Researcher: The target is a gamma-butyrobetaine hydroxylase-like N-terminal domain-containing protein from Pseudomonadota.

Target sequence: MAGLDKDTPIPTEIKVQQKSKLMDVSFDNGRHFSFSFEFLRVCSPSAEVRGHGPGQETLQVGKRDVDITRVEPVGAYAVKPVFSDGHDSGIYSWDYLYLLGENQQALWSDYLARLDAAGASRDPALTPPPSAKGGCGTGGRGHSH

Starting minibinder: LNYIITIKFFPPGEKPTPEDFKGNEYTFWLLKKNGGILLQMQLADDVTPEEEEEVKKMMREMMEKMKKEIEKEEKQ

Folding the sequences together gives this model.
């Protein structure tokens, strides 16, 4: 987005709750958002998920039970969640987290509609088993088979 | 395994108070040149000793990773 805003809200607190599978983010402007681990995973800003631009996104399936096992700061502008399925390439900037928070319901509804249109499922048991995971440490590639 | 990890970001000149450490066995303060990060862990009441040890190890690894990232930034 070319509309850079110097007053972009920044987090004061991030809370990761394993039982609820929620990541809560409080911003210094008083806004508070609660994201499911699944929502964050399917909206990952990584190239693996978003591709090279609009219309090139890869529909993420079978992610209902994904966990966030660790959250790593990236500079002063972002965090990198480490997901239990091996996905760790999404860098969530403060403005992206804020955008997700403001648009969460619409993005989630769109995601569910895309799943339905593709005949796909959130459930890992209804998704073909992934091939043996041959990840490299930093640039991890999540390929099914 | 049920736990809550909390990361609090403190701006320059602000620091945690003793009350930020009370009632929380797994709290770490990571000082930065311009502020700091408070890393906290809360375990559920029904966590077994084995599960508790696993979460402690993960928390320490997180703290070490954050500490190295801060050091790398401040070497610039």
């Amino acid at each position: 987005m070319a509309g850079l805003d110097k007053d972009t809200p920044i987090p004061t607190e991030i809370k990761v709750q394993q039982k609820s599978k929620l990541m809560d983010v409080s911003f210094d402007n008083g806004r508070h958002f609660s994201f499911s681990f699944e929502f964050l995973r399917v909206c990952s800003p990584s190239a693996e998920v978003r591709g090279h631009g609009p219309g090139q996104e890869t529909l993420q399936v079978g992610k209902r039970d994904v966990d966030i096992t660790r959250v790593e700061p990236v500079g002063a502008y972002a965090v990198k969640p480490v997901f239990s399925d091996g996905h760790d390439s999404g860098i969530y900037s403060w403005d992206y987290l804020y955008l997700l928070g403001e648009n969460q319901q619409a993005l989630w509804s769109d995601y569910l509609a895309r799943l339905d249109a593709a005949g796909a499922s959130r459930d890992p048991a209804l998704t073909p088993p992934p091939s043996a995971k041959g990840g490299c440490g930093t640039g991890g590639r999540g390929h099914s088979h | 395994l049920n736990y809550i990890i909390t990361i609090k970001f403190f701006p320059p000149g602000e620091k945690p108070t003793p009350e930020d450490f009370k009632g929380n066995e797994y709290t770490f303060w990571l000082l930065k040149k311009n502020g700091g990060i408070l890393l906290q862990m809360q375990l559920a009441d029904d966590v077994t000793p084995e599960e508790e040890e696993e979460v402690k190890k993960m928390m320490r690894e997180m703290m070490e990773k954050m500490k190295k990232e801060i050091e790398k930034e401040e070497k610039q």

Modeller: All structures and effects on binding are computed estimates, untested by experiment.

Researcher: The first trial is Y3S/T6Q/I7N/M58Y. Binder Tyr3 and Ile7 form backbone hydrogen bonds with target Gln18 and Ile14, Thr6 rests against target Glu13, and Met58 grazes target Thr69. What happens?

Modeller: The set is predicted to be very harmful, and the binder has no reliable placement. Replacing beta-branched Thr6 and Ile7 may weaken the strand that pairs with the target, though no swap is isolated.

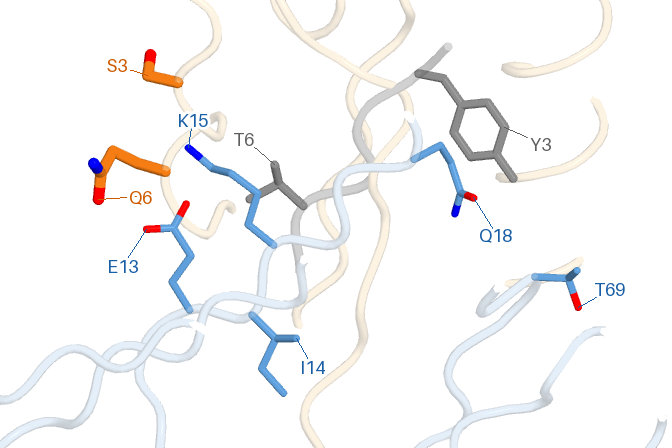
Y3S/T6Q overlaid on the earlier pose near target Glu13 and Gln18, with old side chains gray, new ones orange and target residues blue. In every panel, a dashed line is a polar contact in that particular model; only those that persist from model to model count as bonds in the text.

Researcher: Back on the starting design, what about N2L/Y3F/E73L? Binder Asn2 hydrogen-bonds to the backbone of target Lys19, Tyr3 pairs with target Gln18, and Glu73 brushes target Gly75 and Ala76.

Modeller: This variant is less likely to bind, by the model. Phe3 keeps the pairing and reaches target Thr69, Leu73 meets target Gly75, and binder Glu61 gains a salt bridge to target Arg70. Leu2 contacts target Gln18 and Lys19 but loses the hydrogen bond, which may contribute to the setback.

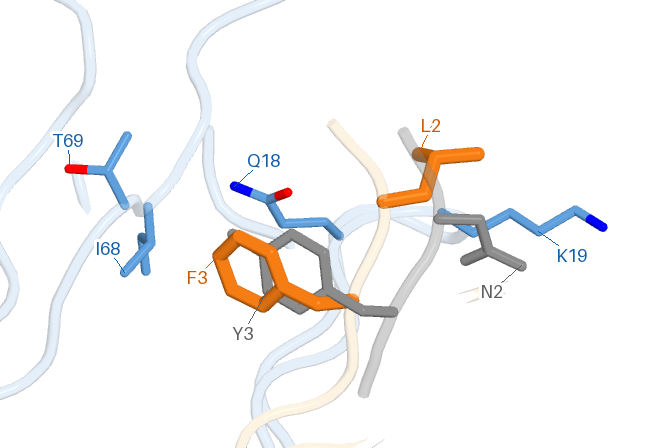
N2L/Y3F beside target Gln18, Lys19 and Thr69.

Researcher: And I37V, in the binder's third strand, where isoleucine has no lasting target contact?

Modeller: It is predicted to be harmless, without benefit. Valine also makes no lasting contact, so the missing carbon probably matters little.

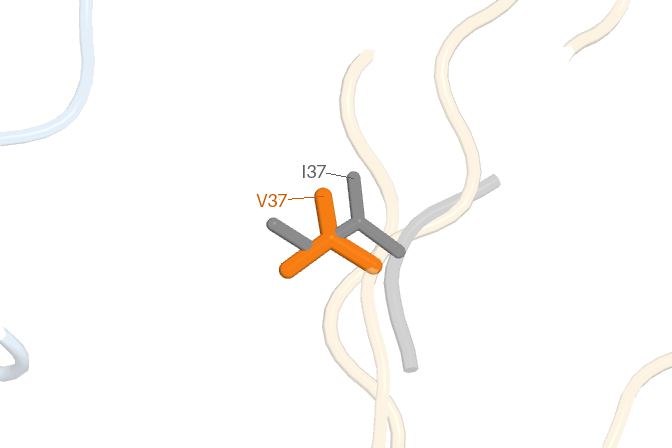
I37V, with no target residue close enough to draw.

Researcher: What about E69M? This glutamate in the binder's helix skims target Pro73 and Gly75.

Modeller: It is predicted to be tolerated, with no real change. Methionine adds target Val74, but its contacts are all faint, probably too faint to matter.

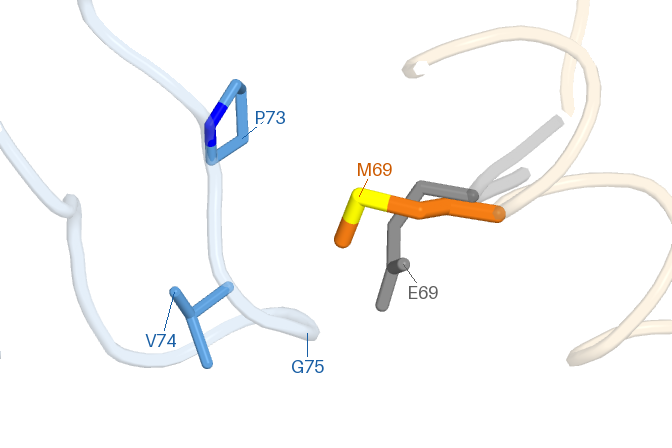
E69M near target Pro73, Val74 and Gly75.

Researcher: Next is I4R/I7Y/M62E/M66Y. In the binder's first strand, Ile4 lies against target Lys15 and Gln17, and Ile7 pairs with target Ile14. In its helix, Met62 grazes target Arg70 and Val71, and Met66 meets target Pro73.

Modeller: This is predicted to be severely damaging, leaving no dependable binding arrangement. Arginine might repel target Lys15, and the tyrosines might crowd the interface, but their effects cannot be separated.

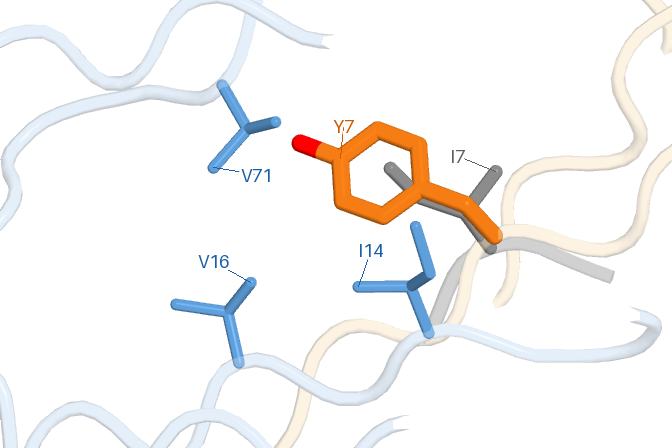
I7Y near target Ile14, Val16 and Val71.

Researcher: How does Y3L/T6N/I7V fare? The original residues contact target Gln18, Glu13 and Ile14, respectively.

Modeller: It is far less likely to bind, by the model, and its position on the target is uncertain. Asparagine generally suits strands less than threonine does, and valine offers less packing surface than isoleucine. Either could contribute.

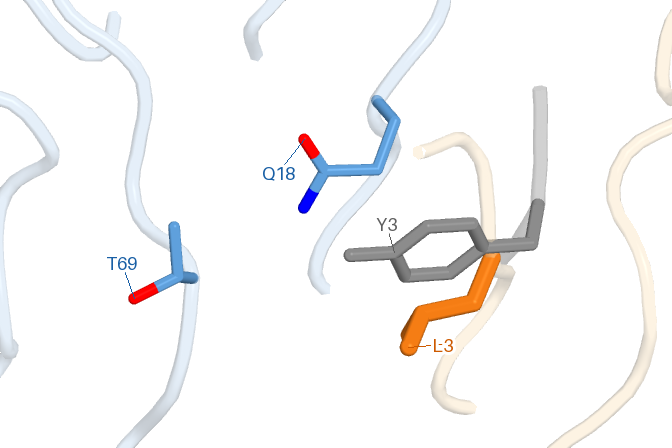
Y3L overlaid on the earlier pose beside target Gln18 and Thr69.

Researcher: What about D45E/V47A/E52K/M63R? These binder loop and helix positions have no consistent target contact.

Modeller: The set is predicted to be harmless but no better, so the start remains the best design so far. The new residues also stay off the target, which may explain that. Binder Glu61 gains a salt bridge to target Arg70 without evident benefit.

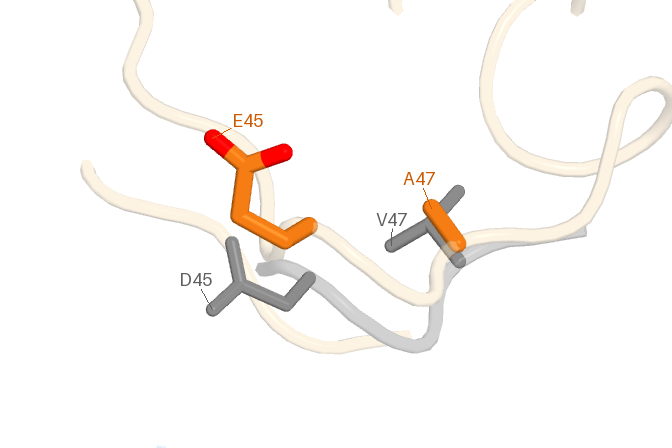
D45E/V47A with the old binder overlaid on the new pose and no target residue close enough to draw.

Researcher: Next is L1P/Y3L/I5Q/E54R. Binder Leu1 brushes target Gln18, Tyr3 pairs with that same residue, Ile5 pairs with the backbone of target Val16, and Glu54 has no regular target partner.

Modeller: This is predicted to be helpful and becomes the best design so far. Gln5 keeps the pairing, while its side chain lies against target Val71 and hydrogen-bonds to its backbone, as isoleucine cannot. That plausibly anchors the strand. Leu3 adds a hydrogen bond from its backbone to target Gln18, while contacts at Pro1 and Arg54 are unchanged. Binder Ile7 and Met62 also settle against target Pro73 and Glu72, respectively.

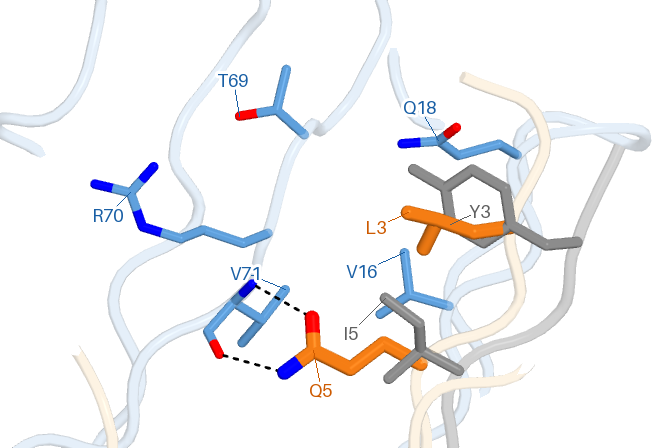
Y3L/I5Q among target Val16, Gln18 and Val71.

Researcher: On that design, what does K32F/N34G/E69M do? Binder Lys32, in the second strand, skims target Gly75 and Ala76, while Asn34 and Glu69 have no lasting contact here.

Modeller: It is predicted to be tolerated, with no gain, and is not kept. Phe32 and Gly34 stay off the target, and Met69 only brushes target Pro73 and Gly75, so these positions seem peripheral. Binder Met62 gains contact with target Arg70.

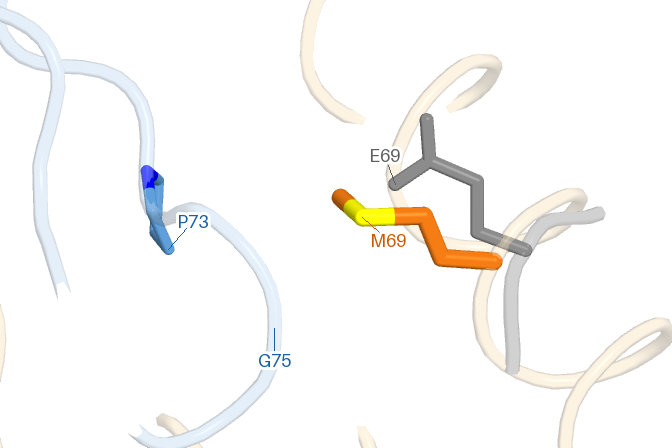
E69M beside target Pro73 and Gly75.

Researcher: And P1S/K32F/M63R? Binder Pro1 grazes target Gln18, Lys32 skims target Gly75 and Ala76, and Met63 has no consistent contact.

Modeller: This is predicted to be advantageous, and all three swaps carry forward. Ser1 hydrogen-bonds to target Gln18, and binder Met62 again meets target Arg70. Phe32 and Arg63 do not engage the target and both appear in earlier neutral sets, so the small polar serine is the likeliest contributor, though it is not isolated.

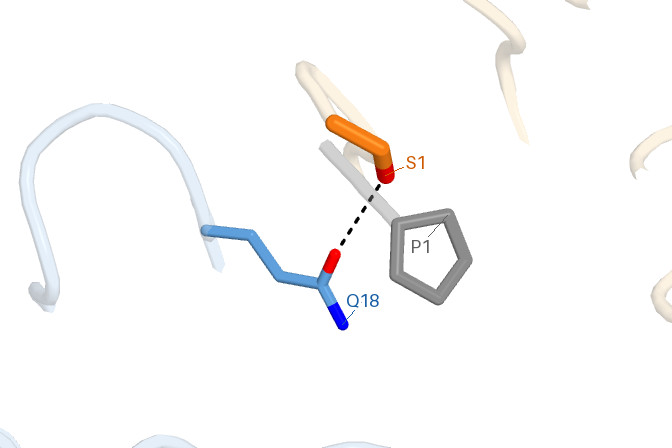
P1S beside target Gln18.

Researcher: What about L39V alone? This leucine in the binder's third strand lightly touches target Val71 and Pro73.

Modeller: The variant is more likely to bind, by the model, and becomes the best design so far. Val39 has no lasting target contact, and binder Lys22 now sits near the similarly charged target Lys15. These contacts do not explain the gain.

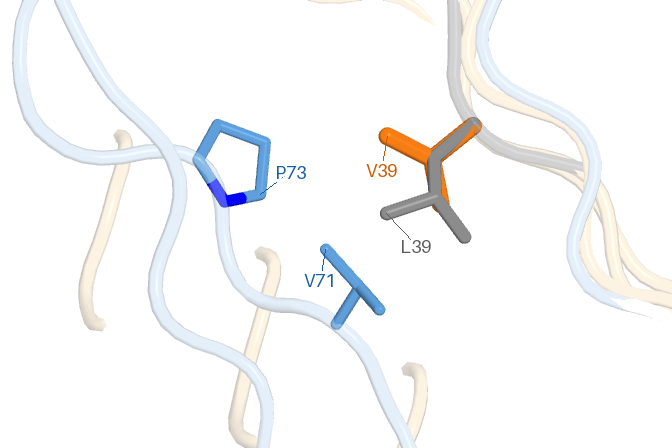
L39V near target Val71 and Pro73.

Researcher: Next is Q5M/K56R/I70V. Binder Gln5 bonds to the backbones of target Val16 and Val71, while helix residues Lys56 and Ile70 have no regular target partners.

Modeller: The set is predicted to be very harmful. Met5 still pairs with target Val16 and touches Val71, but the side-chain hydrogen bond disappears, as does binder Lys8's contact with target Glu13. Arg56 and Val70 stay off the target, making the lost amide the likeliest cause.

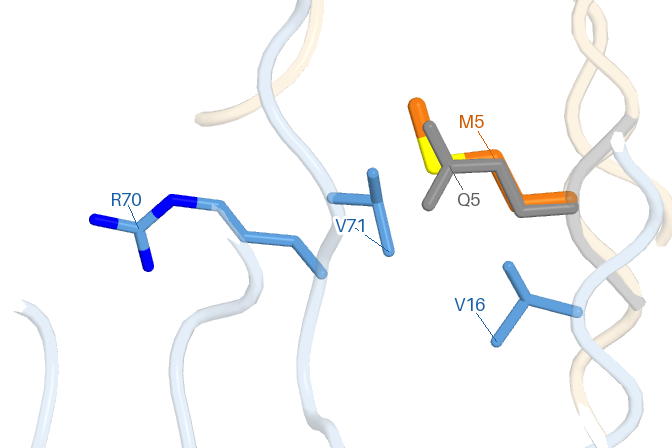
Q5M beside target Val16, Arg70 and Val71.

Researcher: How about F21Y/L31T/E69M? Binder Phe21 and Leu31 lack consistent target contacts, and Glu69 brushes target Pro73 and Gly75.

Modeller: It is predicted to be harmless, without improvement. Tyr21 and Thr31 remain uninvolved. Binder Met69 and Phe32 now rest against target Val74 and Ala76, while Lys8 loses target Glu13, so small gains and losses may cancel.

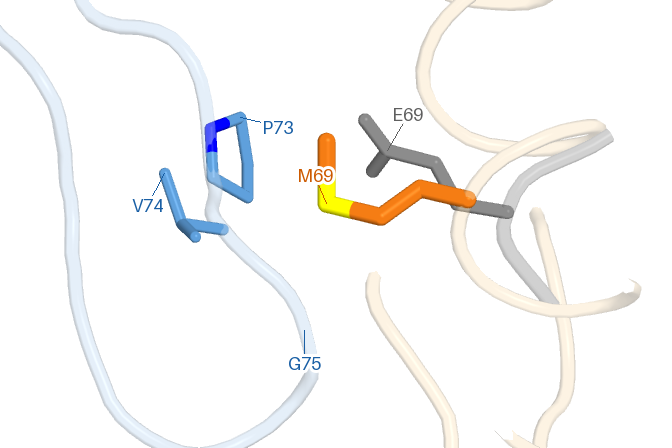
E69M alongside target Pro73, Val74 and Gly75.

Researcher: And L3K/T6S/K8E/F32Y? Binder Leu3 pairs with target Gln18, Thr6 and Lys8 lie against target Glu13, and Phe32 grazes target Ala76.

Modeller: This variant is far less likely to bind, by the model, and cannot be placed reliably. Glu8 may repel target Glu13, and serine may support the strand less well than threonine, but neither is tested alone.

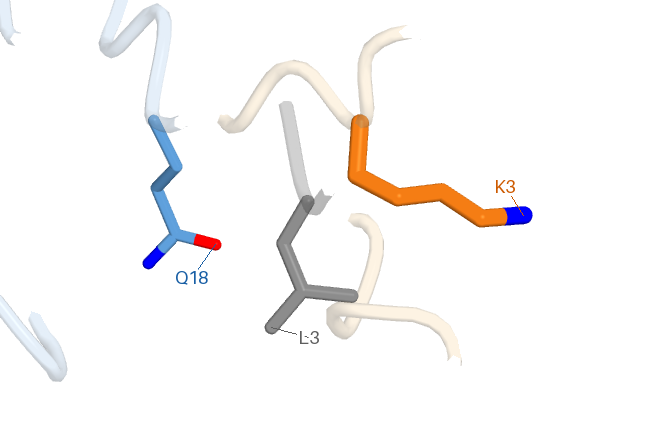
L3K beside target Gln18.

Researcher: What does L3F/F32H/E69D do? Binder Leu3 pairs with target Gln18, Phe32 skims target Ala76, and Glu69 brushes target Pro73 and Gly75.

Modeller: It is predicted to be damaging. Phe3 keeps the pairing, but His32 and Asp69 make no lasting contact, and binder Lys65 loses its salt bridge to target Glu72. A looser hold by the helix may be responsible.

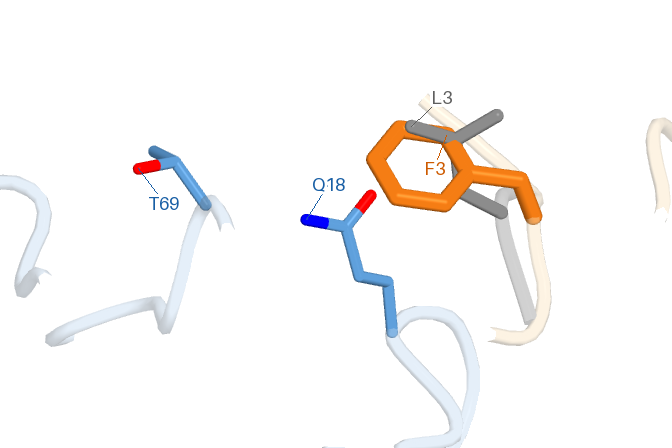
L3F near target Gln18 and Thr69.

Researcher: What about Q5V alone? The binder's glutamine pairs with target Val16 and reaches the backbone of target Val71.

Modeller: It is predicted to be severely damaging. Val5 keeps the pairing but loses both the hydrogen bond and the packing with target Val71. Binder Ile7 loses that partner too, and Ser1 loses its bond to target Gln18. Valine suits strands well, so glutamine's reach and polar tip are probably what matter.

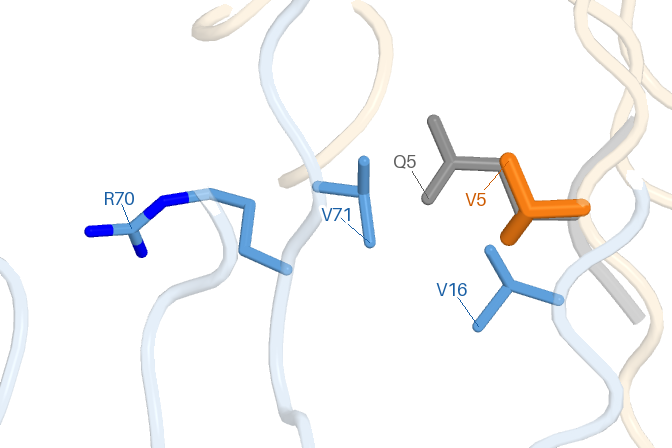
Q5V beside target Val16, Arg70 and Val71.

Researcher: And E69M alone on the best design so far, where binder Glu69 still skims target Pro73 and Gly75?

Modeller: It is predicted to be tolerated, with no real change, and is not kept. Methionine rests against target Val74, suggesting that extra nonpolar contact at this edge adds little.

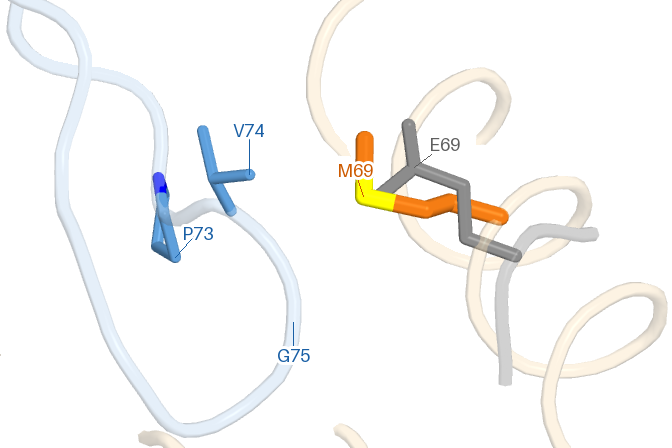
E69M next to target Pro73, Val74 and Gly75.

Researcher: Which design is best overall?

Modeller: The one carrying L1S/Y3L/I5Q/K32F/L39V/E54R/M63R. It is far more likely to bind than the start, by the model, and its interface is predicted with confidence.

Final sequence: SNLIQTIKFFPPGEKPTPEDFKGNEYTFWLLFKNGGILVQMQLADDVTPEEEERVKKMMREMREKMKKEIEKEEKQ

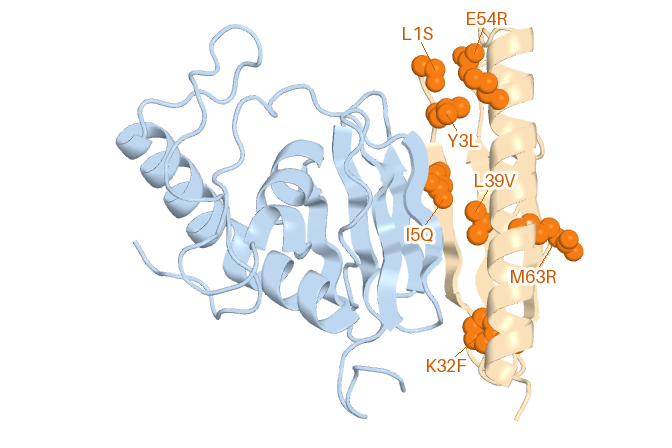
The final complex, with the target pale blue, the binder pale orange and side chains that differ from the start as orange spheres.

Researcher: What does this target want from a binder?

Modeller: The predictions favor a binder segment whose residues 3, 5, 7 and 9 pair backbone to backbone with target Gln18, Val16, Ile14 and Thr12. The clearest side-chain preference is glutamine at position 5, long and polar enough to bond to the backbone of target Val71.

Around it, the favored design has nonpolar side chains: Leu3 against target Gln18, Ile4 along target Lys15 and Gln17, Ile7 on target Val71 and Pro73, and Phe9 among target Pro11, Ile14 and Trp94. Polar Ser1 and Asn2 meet target Gln18 and Lys19. From the binder's helix, Met58, Met62 and Met66 cover target Arg70 and Pro73, and Lys65 forms a salt bridge with target Glu72. Valine is favored over leucine at binder position 39, for unclear reasons, while methionine at 69 offers no gain.

The predictions argue against a nonpolar residue at position 5. Less certainly, since these swaps come in groups, they also argue against phenylalanine at 3, charges at 4 or 8 that match their target neighbors, and replacing Thr6 or Ile7. Every set that alters either of those two strand residues leaves the binder without a reliable placement.